Client: The target is ScpB, a subunit of the archaeal SMC-Scp complex. Its sequence is: MNSERIIEAELFSAAKPVTVTDLQTASGLDARTIRSALKKLMDEYNESERAIEIAKMGPRYAMQVKKDFSKEAGRLANLKIPKDVLKTASLIAYYQPVLQSKMFDLIGNRIYDDVKELIDLGLVKAKPKRKSVELTTTKKFIETFGIDARSRGDVKAWLEERITKMTGKAPR

The starting minibinder is: SDNLTKEEPHEQSEELFKLALKKLEPIKDTYTKDELVLIGFDIAEEYGDNPRVIRQVKFFLTYKILVN

Folding the sequences together gives this model.
Amino acid sequence: MNSERIIEAELFSAAKPVTVTDLQTASGLDARTIRSALKKLMDEYNESERAIEIAKMGPRYAMQVKKDFSKEAGRLANLKIPKDVLKTASLIAYYQPVLQSKMFDLIGNRIYDDVKELIDLGLVKAKPKRKSVELTTTKKFIETFGIDARSRGDVKAWLEERITKMTGKAPR
Amino acid sequence: SDNLTKEEPHEQSEELFKLALKKLEPIKDTYTKDELVLIGFDIAEEYGDNPRVIRQVKFFLTYKILVN
């Protein structure tokens, strides 16, 4: 079996960036062969019109979506958010811009861990304001929830219009 | 499968949202509003097929039950 194809398959299957040593352990190929295969694969993918690249991150290599196509790839990605964290994100999206201290009044201590997780996921951002932080949703949030709005101010209006249509009642 | 656009109707979201509200109605006095939201999320996951539609319905449920 061709060494380039073996290394390509291992990169595709890897859950995280891998070293040459990891690839040796998995393939049984020597390091010189692996480095040659990686170089050829990187050149091949970098020169292609495909959406996939092989990136080098220090001593590690990963097969990943090229940055220009990250938005498109994310549309089908399984975004796994715990139910309680998602509820918190939804409240932030409605009340934004909202102080974290105000959210504490609404949902208690969980706001601190939830905001940390939402920032890590790229769904919420925090800006220092007075003795607290101000929370807003990101463009990634809008895309993730399929919200047809151009700005944060439009999210509330969009939601209220949709709920009114679906229930026949004006929201309060 | 298909991507949502500004002009594309959201019939799947509307139907799933209405279904969830209907299933919550008989138990709305048994549970707190916070609990109803989480139960509604489980219903949306059970009856929905498209992850994006499911997430959108969860957003609608949170607003409807906890805000409105």

Where does it sit?

Consultant: On a largely helical site that includes target Lys83 and Lys87 and a nonpolar stretch around Leu159, Ile163 and Met166. All structures and binding effects here are computed predictions, not experimental findings.

Client: Binder Leu38 rests against target Lys83. How would you classify Leu38Asp?

Consultant: Affinity-enhancing, by prediction, so it becomes the baseline, the design that later steps build on. Asp38 still touches target Lys83 and forms a salt bridge with Lys87, which probably outweighs the like charge of nearby Asp84.

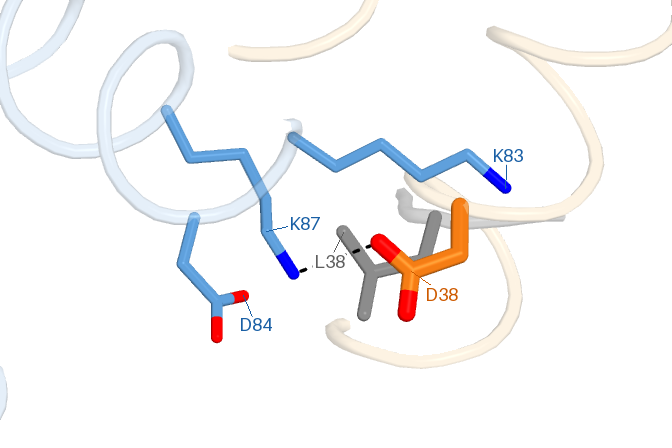
Leu38Asp, with the old side chain gray, the new one orange, and target Lys83, Asp84 and Lys87 blue. The close-ups each come from a single predicted structure, whose polar contacts are dashed; a bond that most other predictions lack is treated as absent in the text.

Client: Binder Val37 touches target Lys87. What's the verdict on Val37Lys?

Consultant: Unfavorable: much weaker predicted binding. No reliable pose emerges, plausibly because the added positive charge faces the target's lysines.

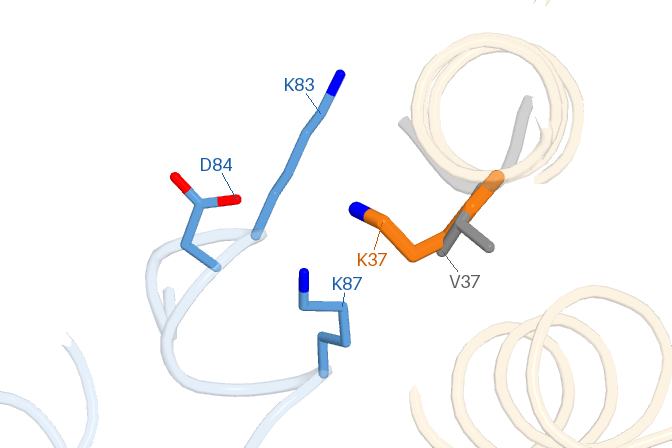
Val37Lys with target Lys83, Asp84 and Lys87.

Client: Binder Tyr63 lies against target Tyr94, Leu159 and Ile163. Does Tyr63Gln hurt?

Consultant: Yes, it hurts predicted binding. Glutamine hydrogen-bonds to target Ser90 but loses Ile163, suggesting that new polar bonds do not repay the lost nonpolar packing.

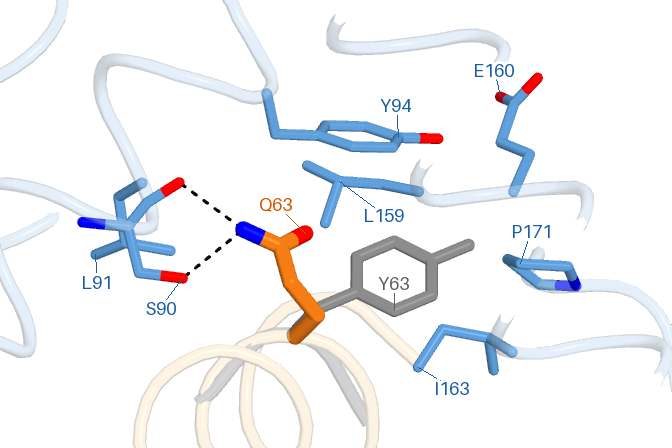
Tyr63Gln with target Ser90, Tyr94, Leu159 and Ile163.

Client: Binder Asp42 forms a salt bridge with target Lys83. Where does Asp42Tyr fall?

Consultant: Strongly affinity-reducing, as modelled. Tyrosine finds no lasting partner. Binder Asp38 picks up the bridge to target Lys83, but this lysine-bearing patch seems to prefer having both acids nearby.

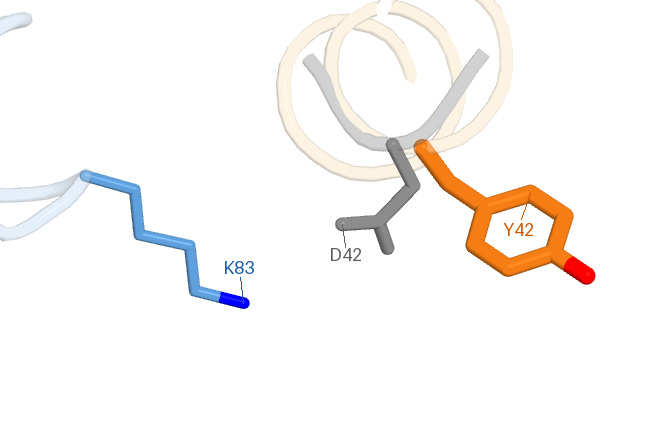
Asp42Tyr with target Lys83.

Client: Binder Phe60 nestles among target Trp158, Leu159, Arg162, Ile163 and Met166. What's the verdict on Phe60Arg?

Consultant: Unfavorable: far weaker computed binding, with no dependable pose. Arginine would probably bury a charge among nonpolar side chains, beside the target's own Arg162.

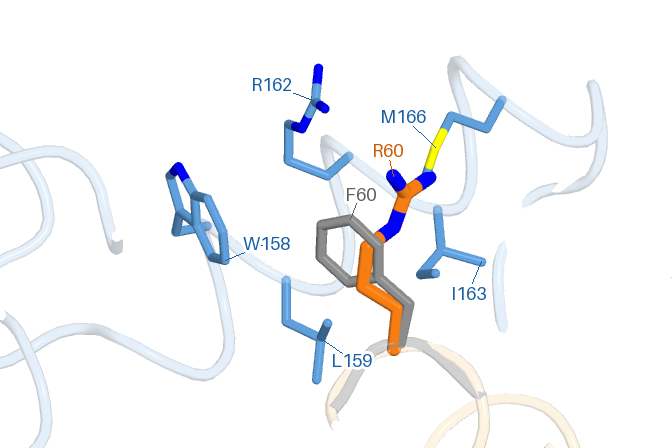
Phe60Arg laid onto the baseline's pose, with target Trp158, Leu159, Arg162, Ile163 and Met166.

Client: Binder Arg55 touches target Thr144 and hydrogen-bonds to its backbone. Does Arg55Lys hurt?

Consultant: Yes, binding is predicted to weaken. Lysine touches target Phe145 but loses the hydrogen bond. Since the charge is unchanged, arginine's reach and branched hydrogen-bonding tip likely matter.

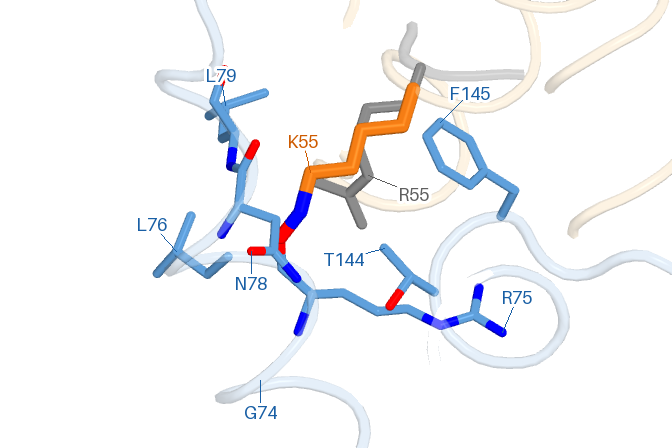
Arg55Lys with target Thr144, Phe145 and surrounding residues.

Client: Binder Phe41 covers target Lys83, Leu86 and Lys87. How would you classify Phe41Asp?

Consultant: Sharply affinity-reducing in the prediction, and the binder cannot be placed with confidence. Despite the positive charges nearby, this position seems to need nonpolar bulk against the leucine and the lysines' carbon chains.

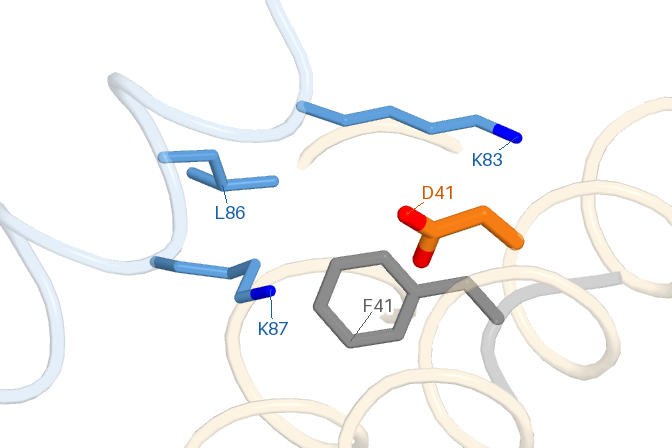
Phe41Asp with target Lys83, Leu86 and Lys87.

Client: Binder Asp38 touches target Lys83 and pairs with Lys87. What's the verdict on Asp38Ala?

Consultant: Unfavorable: much weaker expected binding, without a trustworthy pose. Leucine offers packing here and aspartate adds a salt bridge, whereas small, uncharged alanine presumably supplies neither.

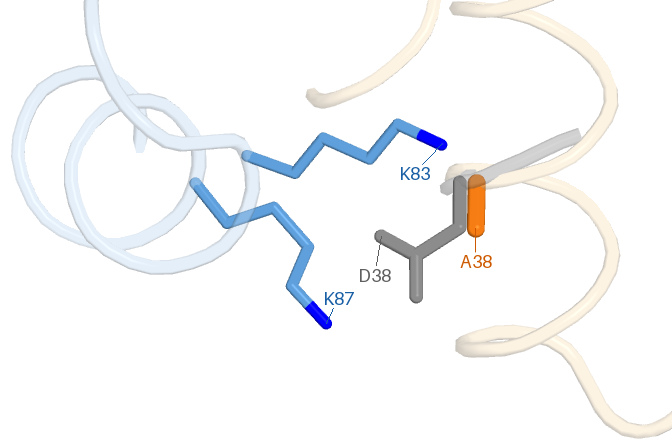
Asp38Ala with target Lys83 and Lys87.

Client: Binder Pro9 has no stable target contact, while Phe59 meets target Ser90, Ala93, Phe145, Ile147, Trp158 and Leu159. Does Pro9Phe/Phe59Met hurt?

Consultant: No, it helps predicted binding, and both mutations join the baseline. Phe9 reaches target Gly146, and Met59 settles against target Phe141, Phe145, Ile147 and Leu159. Binder Glu14 also gains a salt bridge to target Arg162. The added ring or methionine's flexible fit could be responsible, but this step cannot separate them.

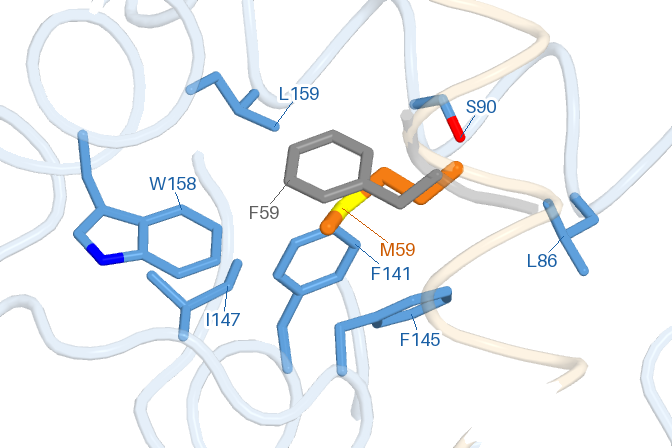
Phe59Met with target Phe141, Phe145, Ile147 and Leu159.

Client: Binder Phe60 still contacts target Arg162 and its nonpolar neighbors. Where does Phe60Glu fall?

Consultant: Strongly affinity-reducing, by prediction. Glutamate bridges to target Arg162 but gives up Trp158 and Leu159, and binder Glu14 loses its own bridge. With either charge faring badly, hydrophobic packing looks like this position's job.

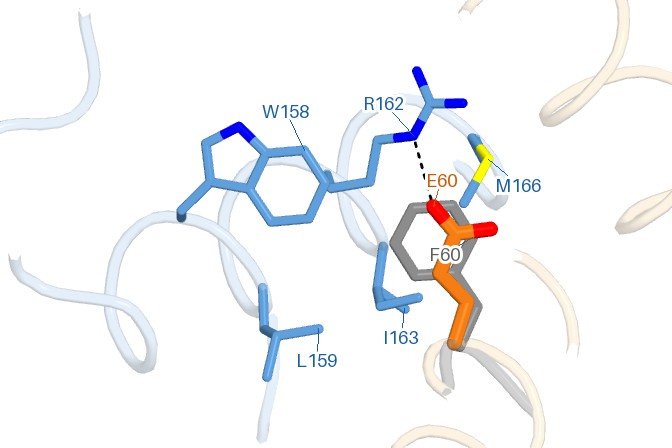
Phe60Glu with target Trp158, Leu159 and Arg162.

Client: Binder Tyr63 now touches target Tyr94, Glu160 and Ile163. What's the verdict on Tyr63Phe?

Consultant: Indifferent: no real change in modelled binding, so the baseline keeps tyrosine. Phenylalanine holds those contacts and adds target Leu159 and Pro171. The hydroxyl appears dispensable.

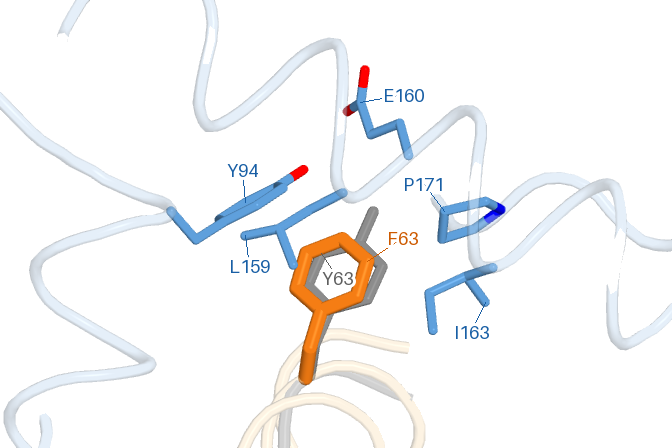
Tyr63Phe with target Tyr94, Leu159, Glu160, Ile163 and Pro171.

Client: Binder Met59 sits by target Phe141 and Phe145, and binder Tyr63 by target Tyr94 and Ile163. Does Met59Arg/Tyr63Ile hurt?

Consultant: Yes, predicted binding suffers greatly, and no convincing pose remains. A charge forced into methionine's nonpolar pocket is a plausible cause, though this step alone cannot assign the loss to either mutation.

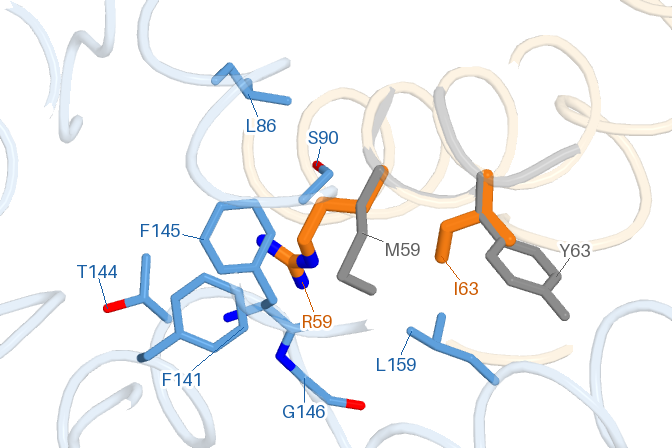
Met59Arg/Tyr63Ile laid onto the baseline's pose, with target Ser90, Phe141, Phe145 and Leu159.

Client: Binder His10 hydrogen-bonds to target Asp148 and, through its own backbone, to target Arg162. How would you classify His10Lys?

Consultant: Neutral, as predicted binding goes, so histidine stays. Lysine keeps the backbone bond and leans on target Arg162, while the Asp148 bond and binder Glu14's salt bridge disappear. Neither seems decisive.

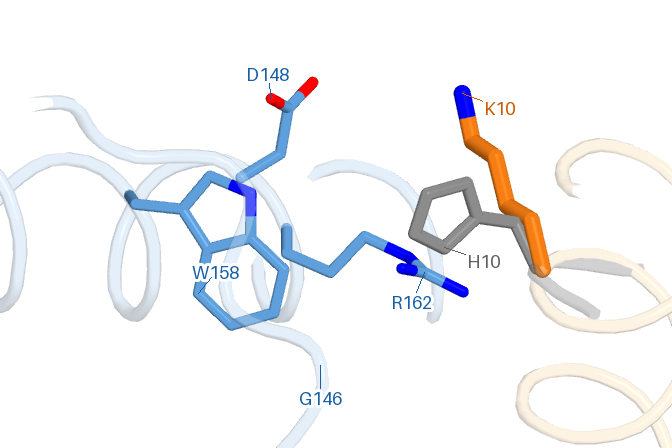
His10Lys with target Asp148 and Arg162.

Client: Binder Val67, in the tail after the third helix, touches target Tyr94. What's the verdict on Val67Phe?

Consultant: Unfavorable: weaker computed binding. Phenylalanine reaches target Leu91, Tyr94 and Tyr95 and makes a backbone hydrogen bond with Arg172, while binder Phe17 loses target Ile163. These contacts do not readily explain the decline.

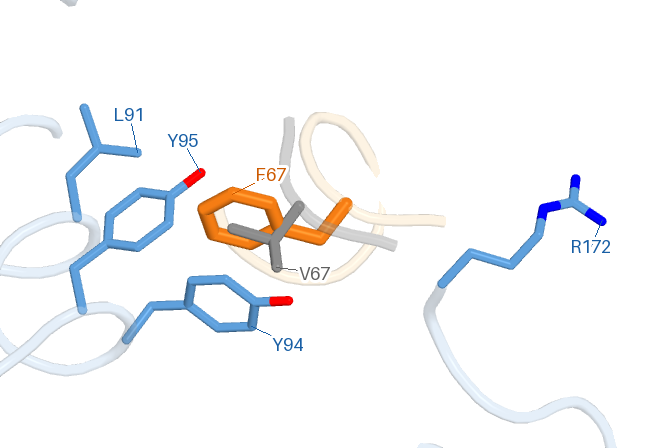
Val67Phe with target Leu91, Tyr94, Tyr95 and Arg172.

Client: Binder Glu14 pairs with target Arg162 and touches Met166. Does Glu14Gln hurt?

Consultant: No, predicted binding is essentially unchanged, and the baseline stands. Glutamine keeps the contact with target Met166, suggesting that the lost salt bridge contributes little.

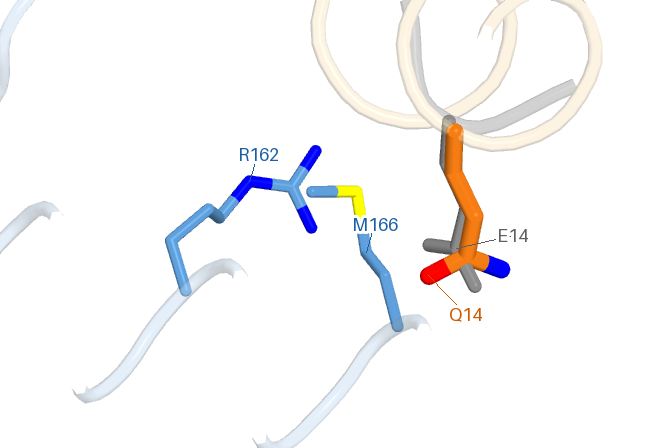
Glu14Gln with target Arg162 and Met166.

Client: Binder Tyr63 still meets target Tyr94, Glu160 and Ile163. Where does Tyr63Ile fall on its own?

Consultant: Affinity-enhancing in the prediction, and it enters the baseline. Isoleucine contacts target Ser90, Tyr94, Leu159, Ile163 and Pro171, and binder Val67 also reaches that proline. A compact, branched hydrophobe may fit better than either ring. This also points to Met59Arg as the damaging half of the earlier pair.

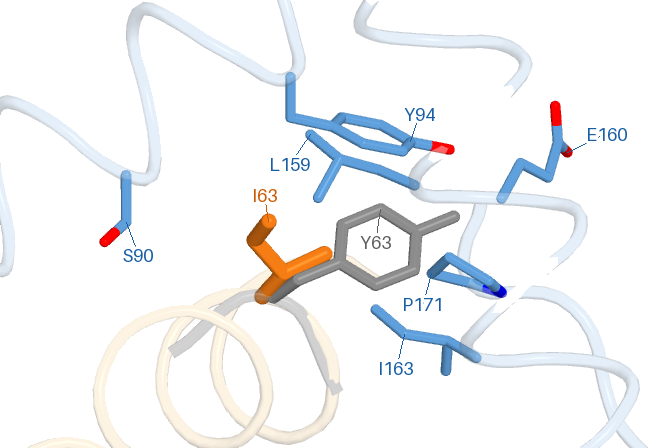
Tyr63Ile with target Ser90, Tyr94, Leu159, Ile163 and Pro171.

Client: Binder Thr62 lies against target Lys87, Ser90 and Leu91. What's the verdict on Thr62Met?

Consultant: Unfavorable: weaker expected binding, so threonine stays. Methionine has the same partners, but binder Asp34 loses its salt bridge to target Lys87, and binder Leu66 loses target Leu91. The longer side chain may crowd its neighbors.

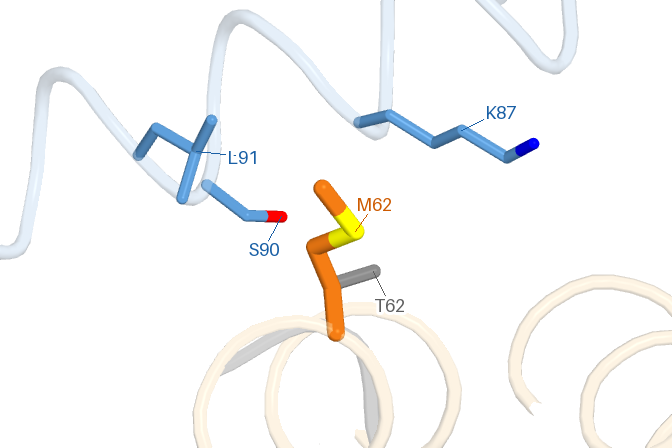
Thr62Met with target Lys87, Ser90 and Leu91.

Client: Which design ranks best overall?

Consultant: The one carrying Pro9Phe/Leu38Asp/Phe59Met/Tyr63Ile, predicted to bind far better than the start and with a confidently modelled interface: SDNLTKEEFHEQSEELFKLALKKLEPIKDTYTKDELVDIGFDIAEEYGDNPRVIRQVKMFLTIKILVN

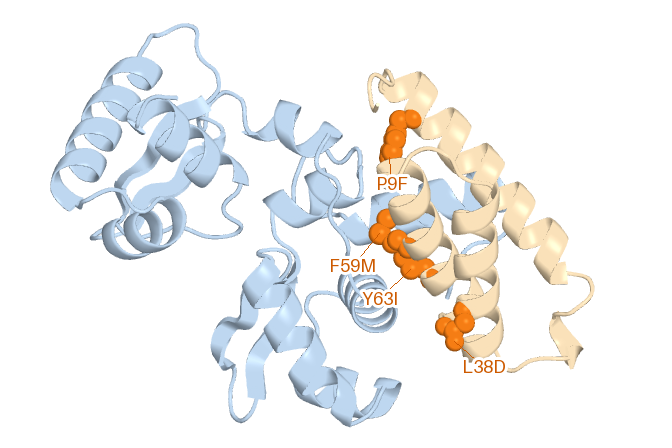
The final complex, with the target pale blue, the binder pale orange, and side chains that differ from the start as orange spheres.

Client: What does this target want from a binder?

Consultant: The predictions favor a nonpolar core on the binder's third helix. That means Phe60 against target Trp158, Leu159 and Ile163, and a hydrophobe at 59 beside target Phe145, with methionine favored in combination with binder Phe9. At 63, isoleucine ranks above the aromatics, and glutamine below them. Around this core, binder Arg55 is preferred to lysine for bonding to the backbone of target Thr144, and small Thr62 and Val67 are preferred to the bulkier replacements tried.

On the binder's second helix, they favor acids at 38 and 42 near target Lys83 and Lys87, although Asp42 shows no steady contact in the final complex. Binder Asp34 adds a salt bridge there, while Val37 and Phe41 supply nonpolar packing. Positions 10 and 14 on the first helix appear more tolerant.

The predictions argue against a charge at binder positions 41, 60 and probably 59, against lysine at 37, and against giving up core packing to gain a hydrogen bond or salt bridge.